Reshaping a minibinder against an SRCR domain

An aspartate, flanked by a second aspartate and a serine, sits in an acidic loop of the target, a metazoan SRCR domain-containing protein. A 72-residue minibinder was modelled against this surface and mutated in rounds, each starting from the best design so far, called the parent sequence. Every structure and binding outcome described here was computed, not measured.

Target sequence: MLELLGSTPPACYDGSIRLVGGTNSMEGRVEVCSSGAWGTVCDDSWDSTDAGVVCRQLGYGSGTAFGSAYFGQGNGSIVLDDVQCVGSESYLTNCTHTTNHNCGHSEDAGVRCALCTTGSIRLVGGSHDWEGRVE

Starting binder: QLSDIELRLLMKRSARAVELYGDDATVEMRGKTYTVEDIIELAESRPSMRENLLFFRRDIAKRREKRRQRQQ

The predicted pose of the binder on its target:
Amino acid sequence: MLELLGSTPPACYDGSIRLVGGTNSMEGRVEVCSSGAWGTVCDDSWDSTDAGVVCRQLGYGSGTAFGSAYFGQGNGSIVLDDVQCVGSESYLTNCTHTTNHNCGHSEDAGVRCALCTTGSIRLVGGSHDWEGRVE
Amino acid sequence: QLSDIELRLLMKRSARAVELYGDDATVEMRGKTYTVEDIIELAESRPSMRENLLFFRRDIAKRREKRRQRQQ
């Protein structure tokens, strides 16, 4: 028992993400904090739009999706499955998903992020065209 | 008609439905029902969806395999 007032931070903040097992900090297995613990994401339907939300949440730009535990198998719970990001979400946990899964850690999802492209704008709810008014 | 974003989401829902209920599973969006074949036909007509269609075909194959493993 090491609990001291103001000196015992939570293991992680719910909704936080981190990348583990990559060759640098811009890539790796996606881990998501849920109930104070790091969990993983199943690669079912895991695509580049979902990867982009992860990468932007971390302060990067676009992302490439990886599956089949490309960056290694994680531990703990698989906390997200069938993630359905539309692309405008600020946090991965804001994307529609399910927690009722039949996945194993051989299916842990990952990403590889790219740096932001200066001056790019994405309009929420529009077509795939970059047509819109910035007003 | 469905936007590219809506069609991509429908692909994801269809893949999950195939895993849960089999190849004849259908999904619904805005009151209309779609089979796997319907989704493929819609995506094939759209050059902007070429990458999504390739991913969808692989996703379906993976879901069929997961279903087979569950039935063993």

In the starting model, the binder's first helix brought Arg8, Lys12 and Arg16 to the target's Asp47, Asp50 and Asp82. Its third helix set Lys62, Arg63 and Lys66 around the target's Asp44, the aspartate introduced above.

Round 1 tested T33S. Versus the parent sequence, the variant was probably an equally good binder. Position 33 lay in the binder's second strand, where neither threonine nor serine made lasting contact with the target, so the missing methyl group presumably mattered little. The parent was kept.

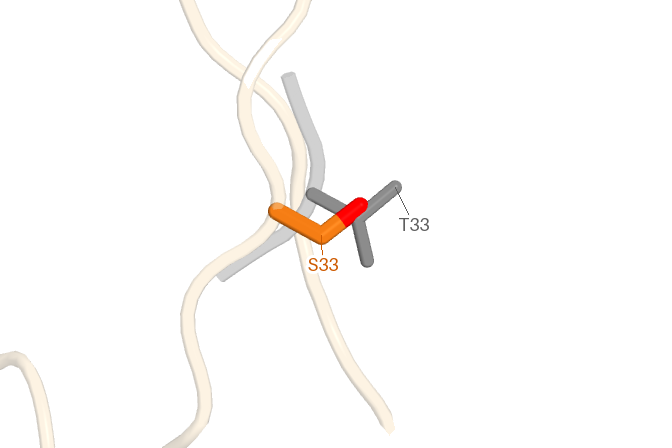
T33S, with no target residue near enough to draw; close-ups show the old side chain in gray, the new one in orange and target residues in blue. Here and below, any dashes link polar atoms that lie close in one sampled model; the text follows the consensus of the predictions, so the two can differ.

Round 2 tried R63K, which appeared severely detrimental to predicted binding and was discarded. From the third helix, Arg63 had formed salt bridges with the target's Asp44 and Asp82 and a hydrogen bond with its Ser45. With lysine, the binder could not be placed reliably. Lysine preserves the charge, but its single amino group may be unable to span partners that arginine's broad guanidinium group reaches together.

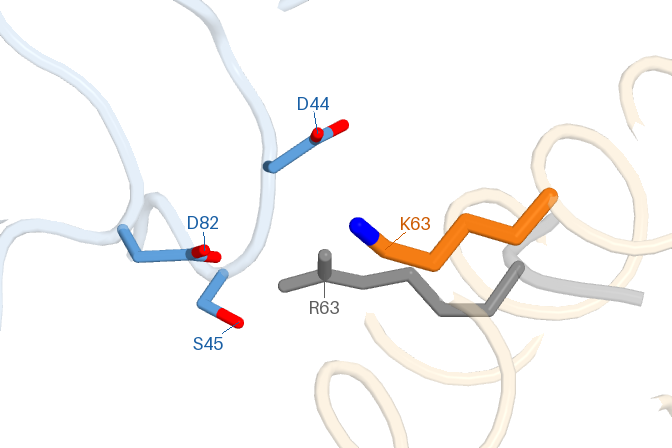
R63K beside the target's Asp44, Ser45 and Asp82.

Round 3 combined I5T, R63Q and K66A. The variant was expected to bind far less tightly than the parent, which stayed in place. Ile5 had only grazed the target's Val86, whereas Lys66, like Arg63, paired with target acids, in its case Asp44 and Glu107. No trustworthy complex emerged. Removing two positive charges from an acidic site was a plausible cause, though this round could not apportion blame.

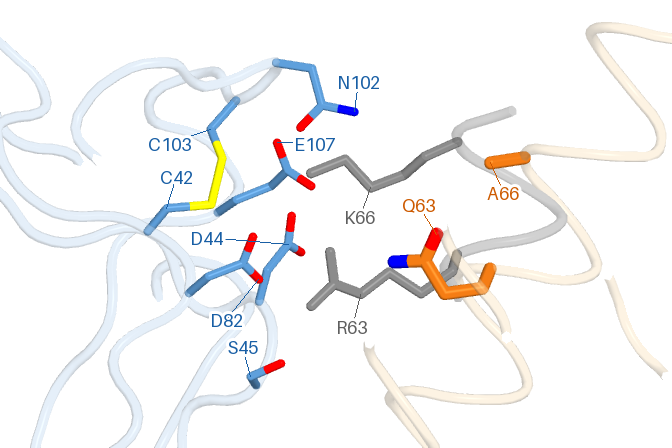
K66A and R63Q near the target's Asp44, Ser45, Asp82, Asn102 and Glu107.

Round 4 paired L9F with R13K, giving what was probably a weaker binder than the parent. On the first helix, Phe9 rested against the target's Gln84 as leucine had, while Lys13 lost arginine's faint touch on that residue. Elsewhere, binder Arg8 gained a salt bridge to target Asp50, binder Glu51 gained a hydrogen bond to target Ser48, and binder Asp59 stopped packing against target Ser45. These mixed shifts offered no clear explanation, and neither mutation was retained.

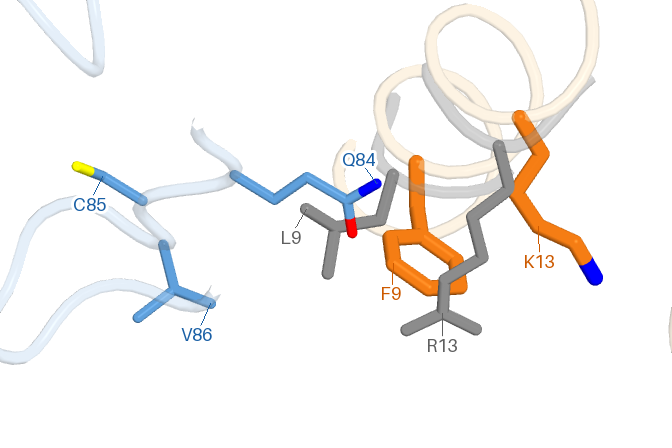
L9F and R13K near the target's Gln84, Cys85 and Val86.

Round 5 tested I5T alone, and it appeared beneficial to predicted binding. Where isoleucine had hardly reached the target's Val86, threonine settled against it. A smaller, more polar side chain may have suited this exposed spot near the start of the first helix. The variant became the parent sequence.

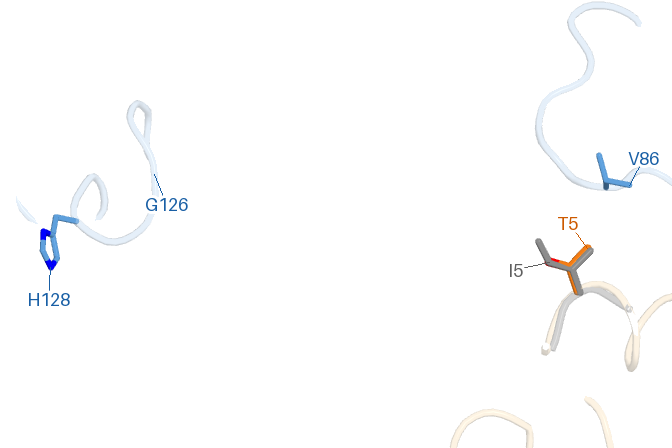
I5T with the target's Val86, Gly126 and His128.

Round 6 introduced R16Q, F55M and R63K. The variant was predicted to bind much less tightly than the parent and was dropped. Arg16 had formed a salt bridge with the target's Asp82 and leaned on its Thr98, while Phe55, on the third helix, had covered the target's Ser45, Trp46 and Asp47. The model no longer found a dependable binding position. Since R63K had done this alone, little could be learned about the other two mutations.

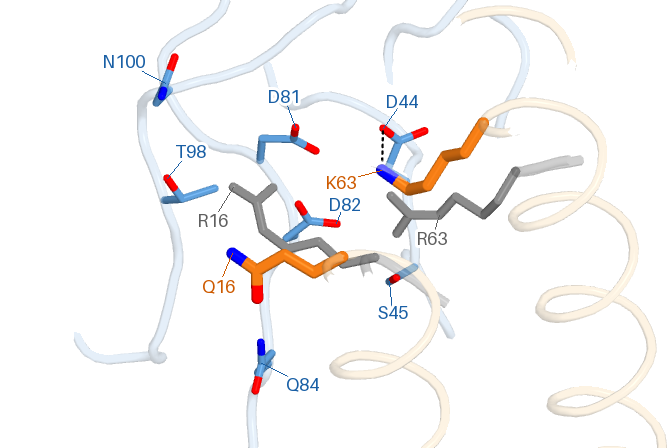
R63K and R16Q near the target's Asp44, Ser45, Asp82 and Thr98.

Round 7 made L9Q and R16E. Versus the parent, this was probably a far weaker binder, and it was set aside. Leu9 had supplied packing against the target's Gln84, and Arg16 a countercharge for its Asp82. The variant had no convincing placement. Glutamate facing aspartate would be expected to repel, although the loss of leucine could also have contributed.

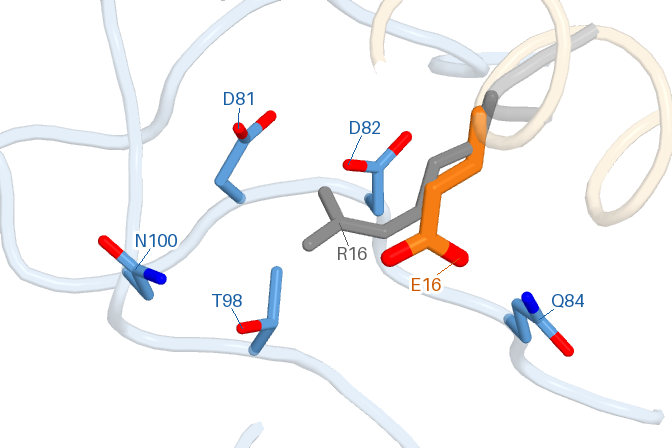
R16E near the target's Asp81, Asp82, Gln84, Thr98 and Asn100.

Round 8 brought together R8K, R16Q and E19S, all on the first helix. They appeared highly detrimental to predicted binding and were not kept. Arg8 had joined a salt bridge to the target's Asp47 with packing on Thr49 and a hydrogen bond to the Cys85 backbone. Glu19 had sat near the like-charged target Asp44. Any relief from removing that charge was apparently outweighed by replacing the two arginines, since the bound arrangement became uncertain.

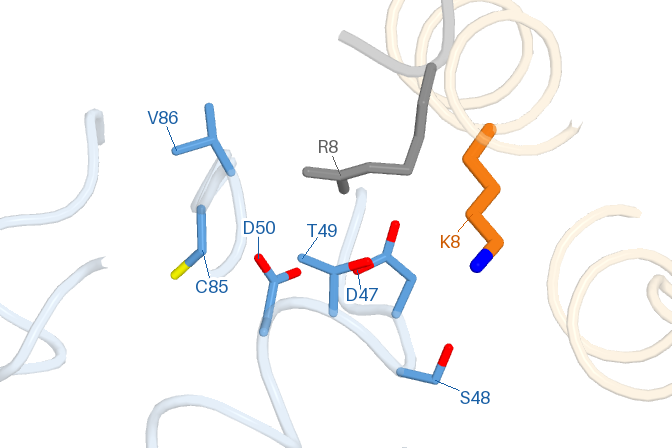
R8K near the target's Asp47, Thr49, Asp50 and Cys85.

Round 9 applied R13Q, R46M and D59Q. The variant was expected to bind more tightly than the parent and replaced it. Gln13 kept the hydrogen bond to target Gln84 that Arg13 made in the parent, and binder position 46, in a loop, stayed clear of the target. On the third helix, Gln59 preserved aspartate's contacts with target Ser45 and added a hydrogen bond to its backbone. Binder Lys66 also gained a hydrogen bond to target Asn102, while Phe55 lost touch with target Asp47. A neutral hydrogen-bond donor plausibly suited the acidic loop better than aspartate, but D59Q was never tested alone.

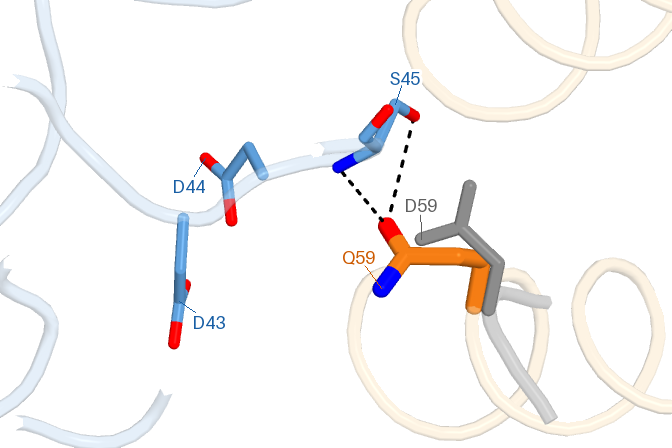
D59Q beside the target's Asp43, Asp44 and Ser45.

Round 10 combined Y21E with T33S. Versus the parent, the variant was probably the stronger binder, and both mutations were carried forward. Neither position 21, on the first helix, nor position 33 held a steady contact with the target before or after, so the contacts did not explain the gain. The earlier neutrality of T33S hinted at Y21E, though that test had used a different parent.

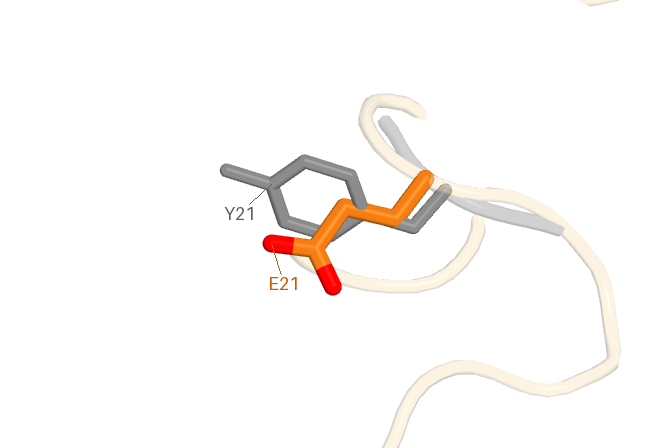
Y21E, with no target residue close enough to be drawn.

Round 11 tried R8Y, F55E and K62E, which together appeared very damaging to predicted binding and were rejected. In the parent, Arg8 paired with the target's Asp47, Phe55 lay against its Ser45 and Trp46, and Lys62 formed salt bridges with its Asp43, Asp44 and Glu107. No credible complex remained. Trading two positive groups and an aromatic ring for a tyrosine and two acids likely ruined the charge match.

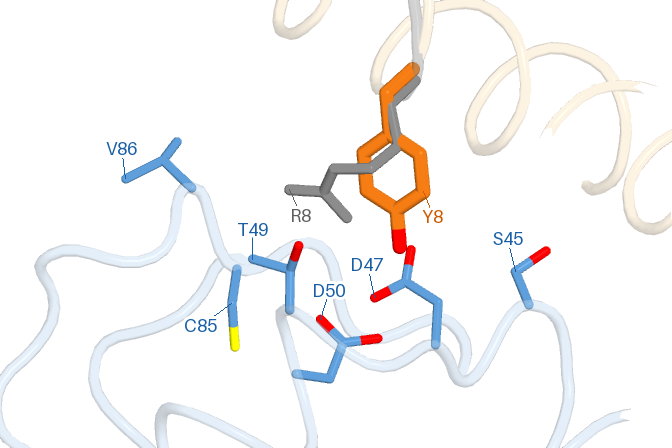
R8Y, with the variant laid onto the earlier design's pose, near the target's Asp47, Thr49, Asp50 and Cys85.

Round 12 tested R63Q alone. The variant was predicted to bind far less tightly, so the parent stood. Gln63 formed a hydrogen bond with the target's Asp44, but arginine's salt bridges and its bond to target Ser45 were gone. Binder Gln59 also lost a hydrogen bond to Ser45, and binder Glu19 came close to the like-charged target Asp82. Added packing by the binder's Phe55 and Lys66 did not compensate. A neutral amide seemed a poor substitute amid so many carboxylates.

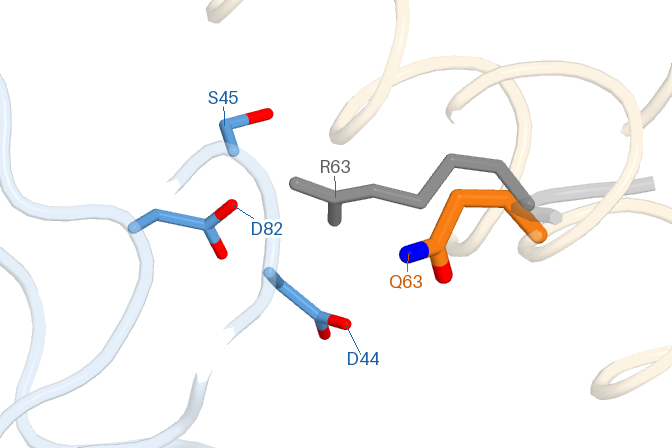
R63Q beside the target's Asp44, Ser45 and Asp82.

Round 13 made R63Y. Versus the parent, it was probably a much weaker binder, and it went no further. Arginine's links to the target's Asp44, Ser45 and Asp82 gave way to a model with no reliable binding position. Tyrosine offers a flat ring and a hydroxyl, but no charge to balance the aspartates.

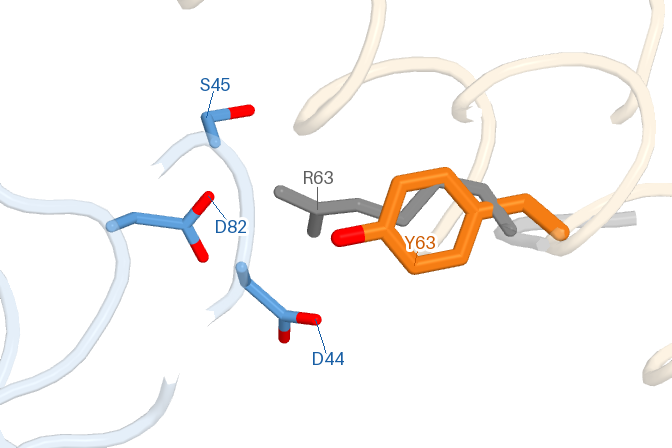
R63Y, overlaid on the earlier design's pose, with the target's Asp44, Ser45 and Asp82.

Round 14 restored three starting residues through Q13R, E21Y and Q59D. The combination appeared strongly detrimental to predicted binding and was abandoned. Arg13 still bonded to the target's Gln84, and Tyr21 made no lasting contact. Asp59 held on to target Ser45 but lost the bond to its backbone, while binder Phe55 regained target Asp47. This fitted a preference for glutamine at position 59, without isolating it.

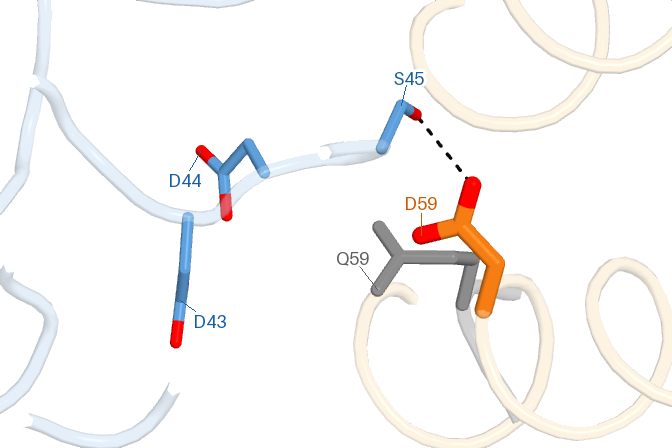
Q59D beside the target's Asp43, Asp44 and Ser45.

Round 15 introduced T5I, E21Y and M49R. The variant was expected to bind about as well as the parent, which was retained. Thr5 no longer made steady contact in this parent, whereas Ile5 packed against the target's Val86. Binder positions 21 and 49, the latter in a loop, remained off the interface. Binder Phe55 picked up target Asp47, while Arg8 lost its contacts with target Thr49 and Cys85. The earlier gains involving positions 5 and 21 may therefore have depended on context, or been offset here.

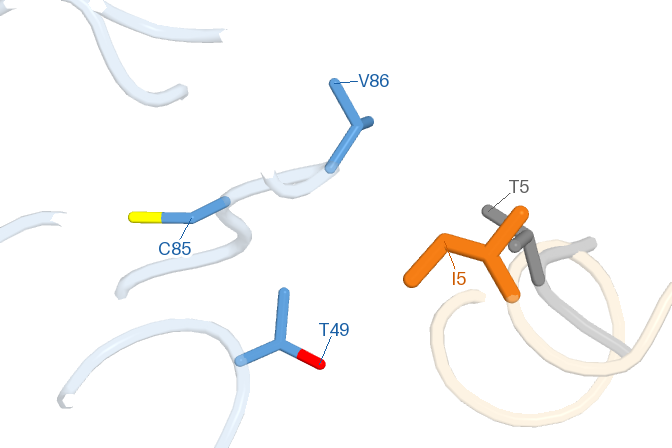
T5I near the target's Thr49, Cys85 and Val86.

Round 16 tested R63L. Versus the parent, the variant was probably a far weaker binder, and arginine stayed. Leucine could offer neither salt bridges to the target's Asp44 and Asp82 nor a hydrogen bond to its Ser45, and the binder could not be positioned with confidence. Taken with lysine, glutamine and tyrosine, this suggested that the position needed both arginine's charge and its shape.

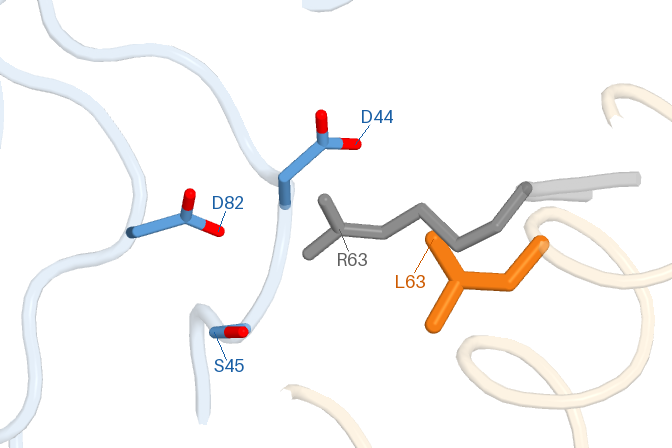
R63L beside the target's Asp44, Ser45 and Asp82.

The best design overall came from round 10 and carried I5T, R13Q, Y21E, T33S, R46M and D59Q. It was predicted to bind far better than the starting design, with a confidently modelled interface.

Final binder: QLSDTELRLLMKQSARAVELEGDDATVEMRGKSYTVEDIIELAESMPSMRENLLFFRRQIAKRREKRRQRQQ

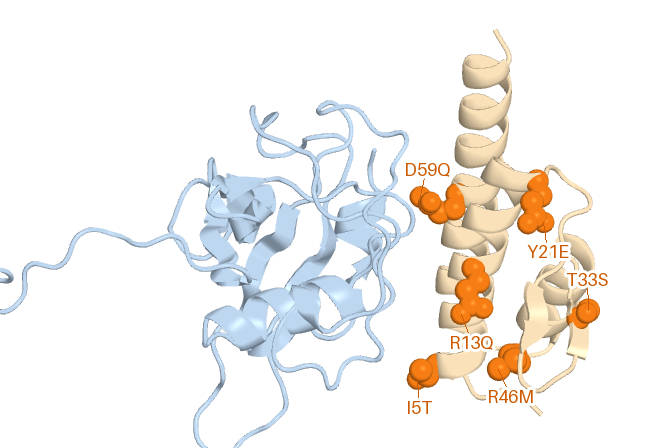
The whole final complex, with the target in pale blue, the binder in pale orange and side chains that differ from the start as orange spheres.

The predictions favored a binder that met this target's acids with positive side chains. The clearest requirement was arginine at binder position 63, linking the target's Asp44, Ser45 and Asp82. Around it, the binder's Lys62 and Lys66 served target Asp44 and Glu107, Arg16 served Asp82, and Arg8 and Lys12 served Asp47. These rested on softer evidence, since Lys12 was never mutated and the others changed only in combinations. The models also favored a neutral amide at binder position 59 against target Ser45, and retained Phe55 over target Trp46 and Leu9 against target Gln84. They argued against placing acids opposite the target's aspartates, removing interface charges, or assuming that lysine could stand in for arginine.